Scientist: Which surface does this nanobody cover on the antibiotic biosynthesis monooxygenase from a Deltaproteobacteria bacterium?

The target is: MPATYRAWPPWCQHRRQDGPRGRPGEASMIVIAGSVAARPERREEAIRVARTMAAATRAEAGCVTYRFSADLDDPNTLLIFEEWESEEALARHFQSPHMAAFRQALPGLLAGVPALKRYGVASATAM

The starting binder is: QVQLVESGGGLVQAGGSLRLSCTASGYSVSKARMAWYRQAPGKERELVAAIRIDGSTNYADSVKGRFTISRDNTKNTVSLQMDSLKPEDTAVYYCNAAVEVFGDGQALEFWGQGTQVTVSS

Predicted complex (target, then binder):
């Protein structure tokens, strides 16, 4: 039975949401960055799935950047970089149909569990 | 890669016992919610037992008191001790790992291939 990503029983049962981190109602920018290893034999499909997800996500209100990249030293490692205008935009993203489809497609393609971090952004200025 | 491999299934008479084992590789069972599901022919897959990261457990009403889930972080295994087996326990039993990855209240699930348990009357 291949791995699946599901809207399985609320993961929230095991982990409550912390209260607001930044100021309530503030549109603090959020960065999400991380990596995951794709199964080598499924790498091309993983890339197609990632491209489909990225295209849909970039069309969302409040999505500033949504990018997958391949690691130069290990082409089976995929990197993700996301910028979101606010917590609210990210919350809507998590409820989107393309996010649900992505969760279902992803597990069979991975060699490991994604390693992601969420960063609160104090400032961002173009160079 | 993440793999879950079940063992310990087989044929047993009603009232007997079996111990299922699930060995994980590519991920630590201590960092996932581990569970056993089962699926009988023509029926939906159903949760049998789960053990959360904090060690708390949950059981289907139909197996409570008869089945015990446990985790061995040293061997990276999850086990299901099944006592007082009944013919209605006959099913394919699947090991499951659920991992929260995106912080979105949803889980990334990994499944084993399943092991057959047959309880004869």

Colleague: It covers the target's N-terminal strand and nearby helices and loops, mainly through CDR3, its third binding loop. Every structure and effect here comes from a model's prediction of the interface, not from measurement. Numbering is sequential along each chain, without an antibody scheme.

Scientist: Binder Arg33 in CDR1 rests against target Trp8. What does p.Arg33Trp do to affinity?

Colleague: Nothing meaningful; predicted affinity holds steady. The ring also reaches target Trp11 and Cys12, to no evident benefit. The starting design remains our baseline, the best so far, on which each candidate is built.

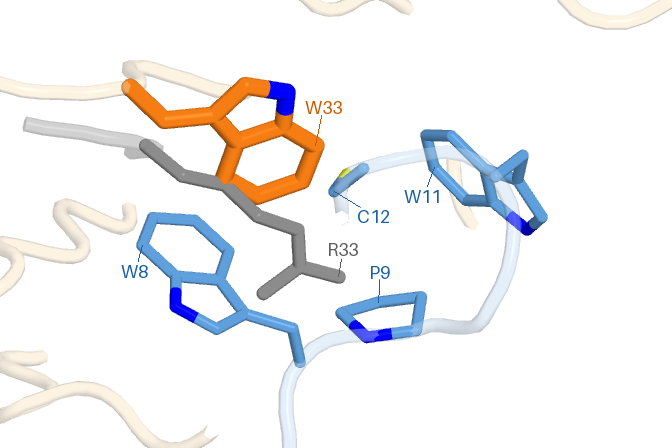
The p.Arg33Trp site, with the old side chain gray, the new one orange, and target Trp8, Trp11 and Cys12 blue. Here and below, any dashes link polar atoms that lie close in one sampled model; the text follows the consensus of the predictions, so the two can differ.

Scientist: Binder Glu100 in CDR3 grazes target His14. Is p.Glu100Asp worth pursuing?

Colleague: Not for binding, which is predicted to be unchanged. The pose shifts, and the shorter acid finds no consistent partner. The baseline stays.

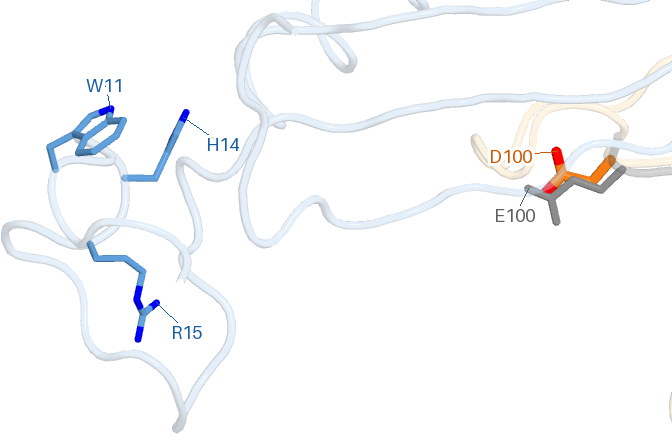
The p.Glu100Asp site with target Trp11, His14 and Arg15.

Scientist: Binder Arg33 meets target Trp8, while binder Phe110 meets target Ala3 and Val113. Is p.Arg33Thr/p.Phe110Tyr stronger, weaker or unchanged?

Colleague: Stronger in the prediction, so it becomes the baseline. Thr33 touches target Cys12, and Tyr110 keeps the old ring's partners. The binder's framework residues Tyr37 and Leu47 now meet target Trp11, with Tyr37 also hydrogen-bonding to target Arg6. Closer framework contact may explain the gain, but neither substitution can be credited alone.

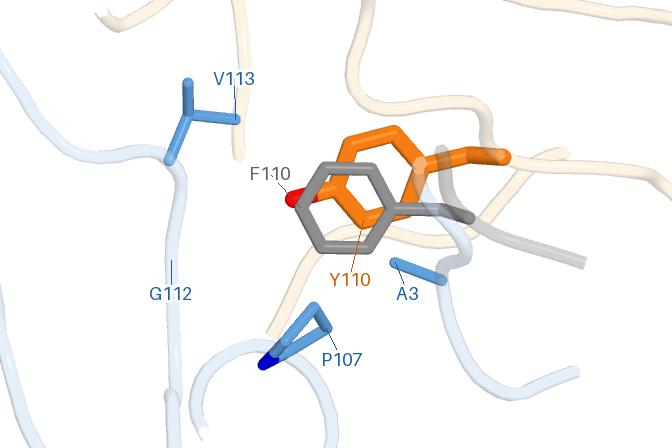
The p.Phe110Tyr site with target Ala3, Pro107 and Val113.

Scientist: Binder Arg52 in CDR2 hydrogen-bonds to the target's Trp11 backbone and touches its His14. Binder Leu108 lies against target Ala3, Thr4, Tyr5 and Pro107. What does p.Arg52Tyr/p.Leu108Asp do?

Colleague: It sharply lowers predicted affinity and is dropped. No reliable pose emerges. Putting a charge in leucine's largely nonpolar site could be costly, though either substitution may contribute.

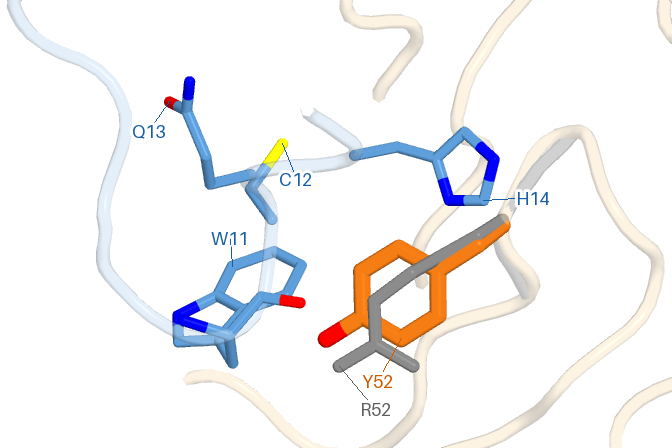
The p.Arg52Tyr substitution laid onto the earlier design's pose, with target Trp11 and His14.

Scientist: In this baseline, binder Glu100 leans on target Trp8. Is p.Glu100Phe worth pursuing?

Colleague: No, it is predicted to bind far worse. Its placement is too uncertain to assign contacts. Since aspartate is tolerated in the starting design, the position may prefer a polar group to a bulky ring.

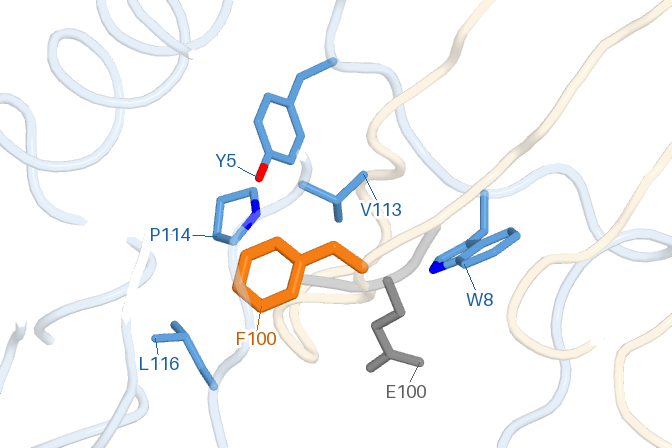
The p.Glu100Phe substitution laid onto the earlier design's pose, with target Tyr5, Trp8 and Pro114.

Scientist: Binder Gly103 brushes target Phe94. Binder Gln106 contacts target Arg6, Ala7 and Arg103, and its backbone hydrogen-bonds to target Trp8. How would you class p.Gly103Tyr/p.Gln106Met?

Colleague: As a weaker predicted binder, so it is set aside. Met106 keeps those contacts and adds target Tyr5, while Tyr103 finds no lasting partner. The loop may need glycine's flexibility, but this pair cannot establish that.

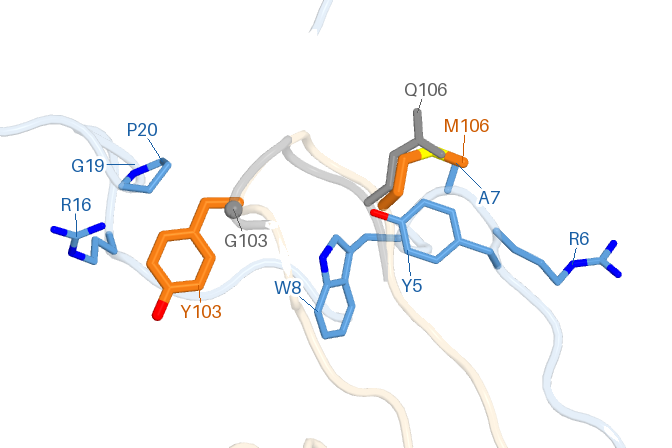
The p.Gly103Tyr/p.Gln106Met sites with target Tyr5, Arg6, Ala7 and Trp8.

Scientist: Back to binder Arg52, beside target Trp11 and His14. What does p.Arg52Glu do to affinity?

Colleague: Predicted affinity holds steady, and arginine stays. Glutamate hydrogen-bonds to target His14 instead of the Trp11 backbone, perhaps an even trade. Positive charge seems unnecessary here.

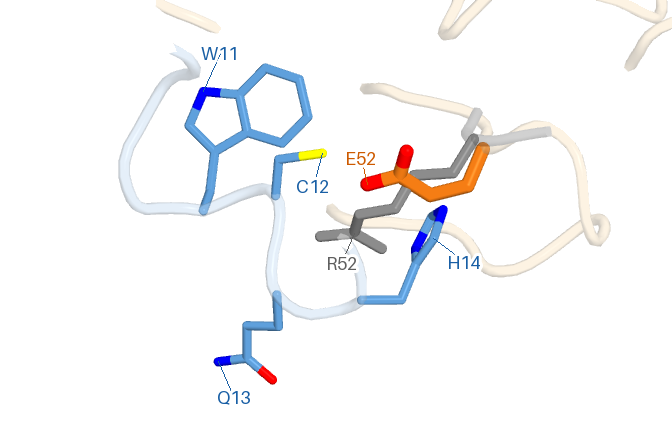
The p.Arg52Glu site with target Trp11, Gln13 and His14.

Scientist: Is p.Gln106Met worth pursuing alone, replacing the glutamine against target Arg6, Ala7 and Arg103?

Colleague: Not for binding; the prediction is about level with the baseline. Methionine again adds target Tyr5. That points to p.Gly103Tyr as the likely liability in the earlier pair.

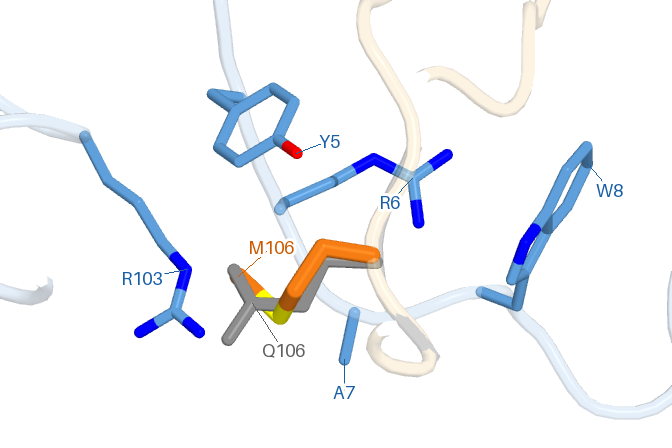
The p.Gln106Met site with target Tyr5, Arg6 and Arg103.

Scientist: Binder Thr33 touches target Cys12. Where does p.Thr33Gly fall: stronger, weaker or unchanged?

Colleague: Weaker, as modelled, so threonine stays. Glycine only skims target Trp11 and Cys12, and binder Gly105 loses its backbone hydrogen bond with target Trp8. A small side chain may help seat this target segment.

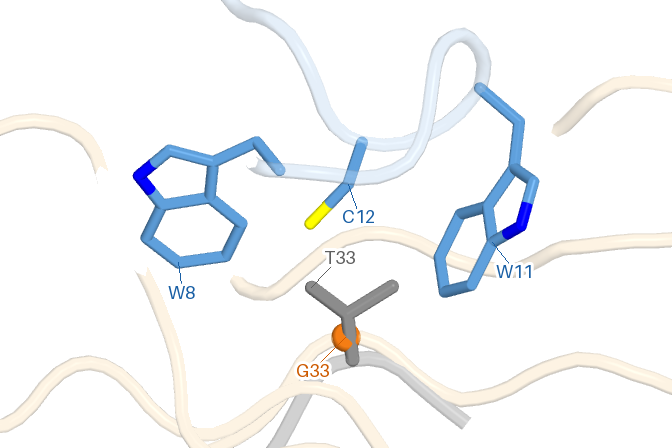
The p.Thr33Gly site with target Trp8, Trp11 and Cys12.

Scientist: Binder Gln106 still lies along target Arg6, Ala7 and Arg103. What does p.Gln106Phe do?

Colleague: It raises predicted affinity and joins the baseline. The ring keeps those partners and adds target Tyr5, to which binder Asp104 now hydrogen-bonds. Methionine also reaches that tyrosine without benefit, so the ring's flat, rigid shape may be what matters.

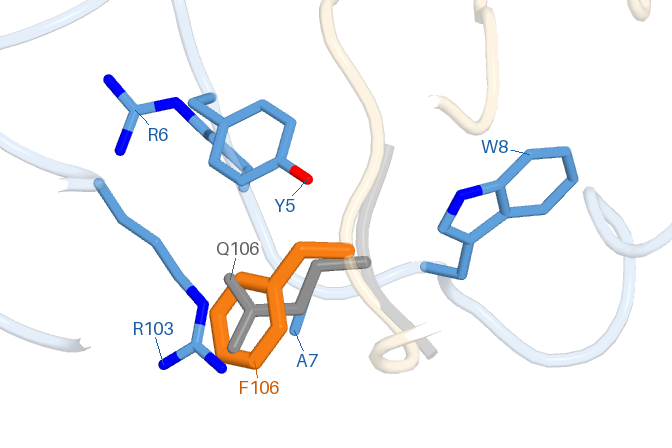
The p.Gln106Phe site with target Tyr5, Arg6, Ala7 and Arg103.

Scientist: Besides that hydrogen bond, binder Asp104 touches target Phe94 and forms a salt bridge with target Arg103. Is p.Asp104Ile worth pursuing?

Colleague: No, computed binding is far worse, with no dependable pose. Isoleucine can supply neither polar interaction, and losing the charge pair is a plausible cause.

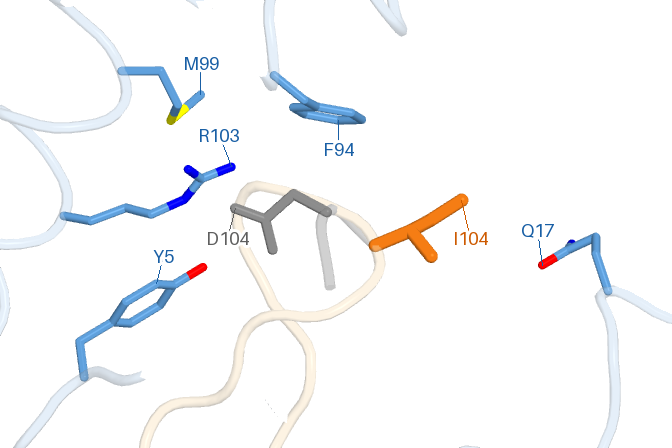
The p.Asp104Ile site with target Tyr5, Phe94 and Arg103.

Scientist: Binder Phe102 nestles among the target's Tyr5, Phe94, Met99, Phe102, Leu106 and Leu116. Binder Leu108 meets target Tyr5, Pro107 and Pro114. How would you class p.Phe102Met/p.Leu108Gln?

Colleague: As a far weaker predicted binder, which is discarded. Met102 retains only target Met99 and Phe102, while Gln108 loses target Pro114. Both probably erode hydrophobic packing, in unknown shares.

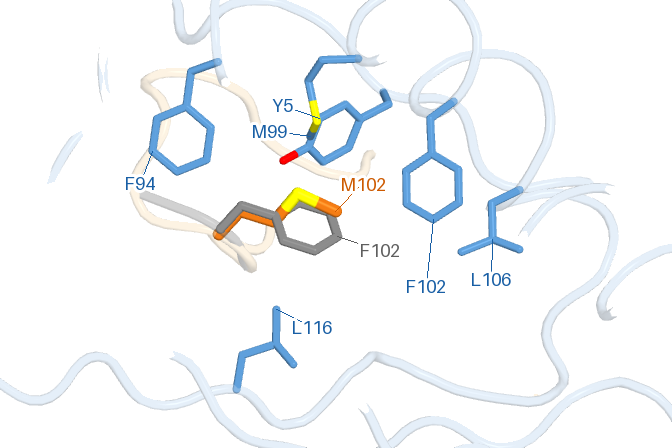
The p.Phe102Met site with target Tyr5, Met99, Phe102 and Leu106.

Scientist: Binder Val101 sits against target Pro114 and Leu116. What does p.Val101Thr do to affinity?

Colleague: It greatly raises predicted affinity, giving a new baseline. Threonine keeps target Pro114 and both touches and hydrogen-bonds to target Tyr5, which loses its bond to binder Asp104. Threonine is shaped much like valine, so it probably adds a well-placed hydroxyl without crowding the site.

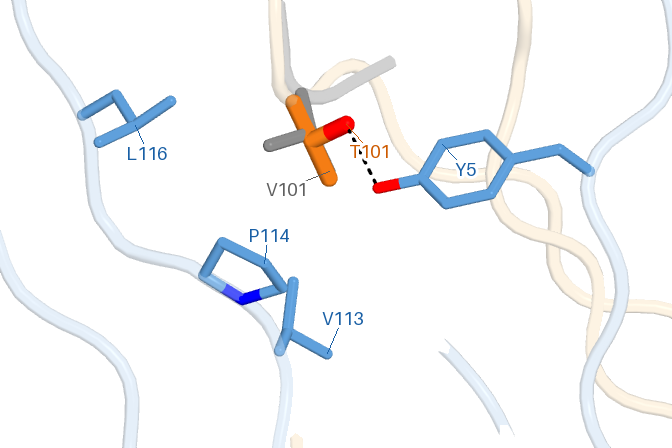
The p.Val101Thr site with target Tyr5, Pro114 and Leu116.

Scientist: Binder Phe102 now contacts the target's Tyr5, Met99, Phe102, Leu106 and Leu116. Is p.Phe102Leu worth pursuing?

Colleague: No, it is expected to bind worse. Leucine keeps only target Tyr5 and Met99, suggesting that this pocket needs the ring's reach as well as hydrophobicity.

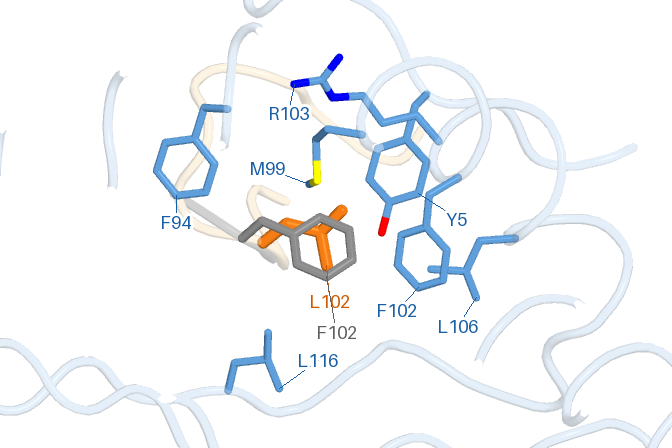
The p.Phe102Leu site with target Tyr5, Met99, Phe102 and Leu116.

Scientist: Binder Tyr27 in CDR1 covers target Val113. Is p.Tyr27Leu stronger, weaker or unchanged?

Colleague: Weaker by prediction, so tyrosine stays. Leucine hardly reaches that valine, probably leaving it more exposed.

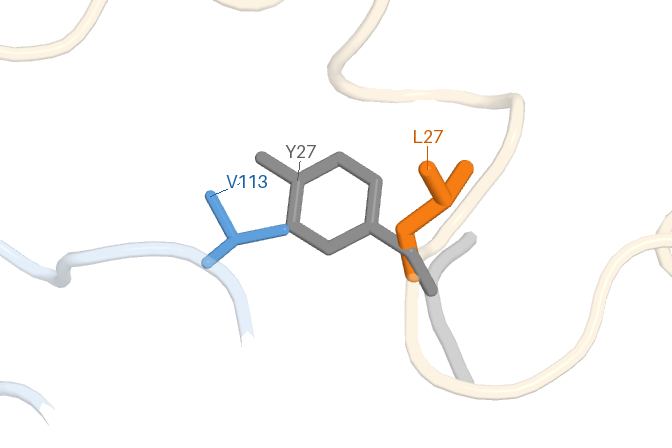
The p.Tyr27Leu site with target Val113.

Scientist: Binder Leu108 now rests on target Ala3, Tyr5 and Pro107. What does p.Leu108Ile do?

Colleague: It lowers predicted affinity steeply and is not kept. Isoleucine has the same partners, so these don't explain the drop. Branching nearer the backbone may disturb the loop: binder Glu100 loses a hydrogen bond to target Trp8, and binder Phe102 loses touch with target Leu106.

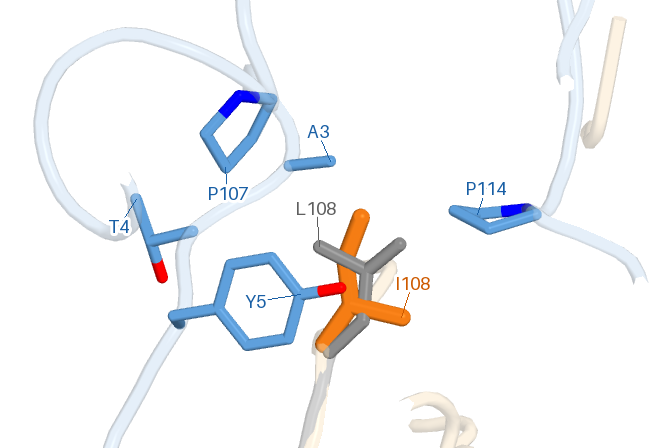
The p.Leu108Ile site with target Ala3, Tyr5 and Pro107.

Scientist: Which candidate is best overall?

Colleague: The one carrying p.Arg33Thr/p.Val101Thr/p.Gln106Phe/p.Phe110Tyr. It is predicted to bind far better than the start, with a confidently modelled interface.

Its sequence is: QVQLVESGGGLVQAGGSLRLSCTASGYSVSKATMAWYRQAPGKERELVAAIRIDGSTNYADSVKGRFTISRDNTKNTVSLQMDSLKPEDTAVYYCNAAVETFGDGFALEYWGQGTQVTVSS

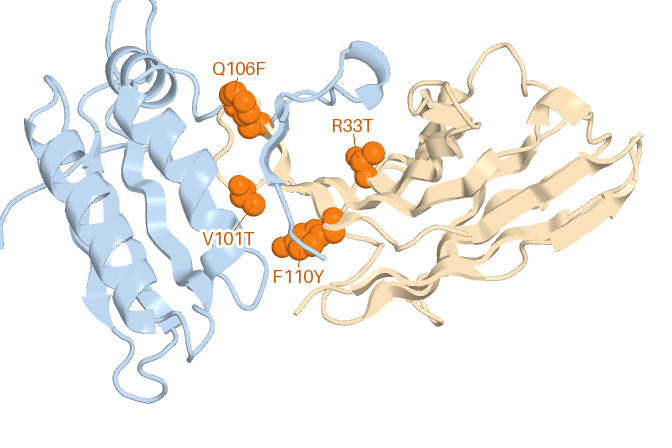
The final complex, with the target pale blue, the binder pale orange, and side chains that differ from the start as orange spheres.

Scientist: What does this target want from a binder?

Colleague: The predictions favor a CDR3 running along the target's N-terminal strand, with binder Gly105, Ala107 and Glu109 pairing backbones with target Trp8, Arg6 and Thr4. On the binder, they favor Thr101 offering a hydroxyl to target Tyr5, Phe102 filling the hydrophobic pocket, acidic Asp104 facing target Arg103, an aromatic ring at 106 and leucine at 108. Around that core, binder Tyr27 and Tyr110 cover target Val113, and the framework meets target Trp11.

They argue against trading the binder's rings at 27 or 102 for leucine, stripping position 33 to glycine, placing isoleucine at 104 or 108, and adding a bulky ring at 100 or, probably, 103. Extra contacts alone do not ensure better predicted binding; side-chain shape and well-placed polar groups appear to count for more.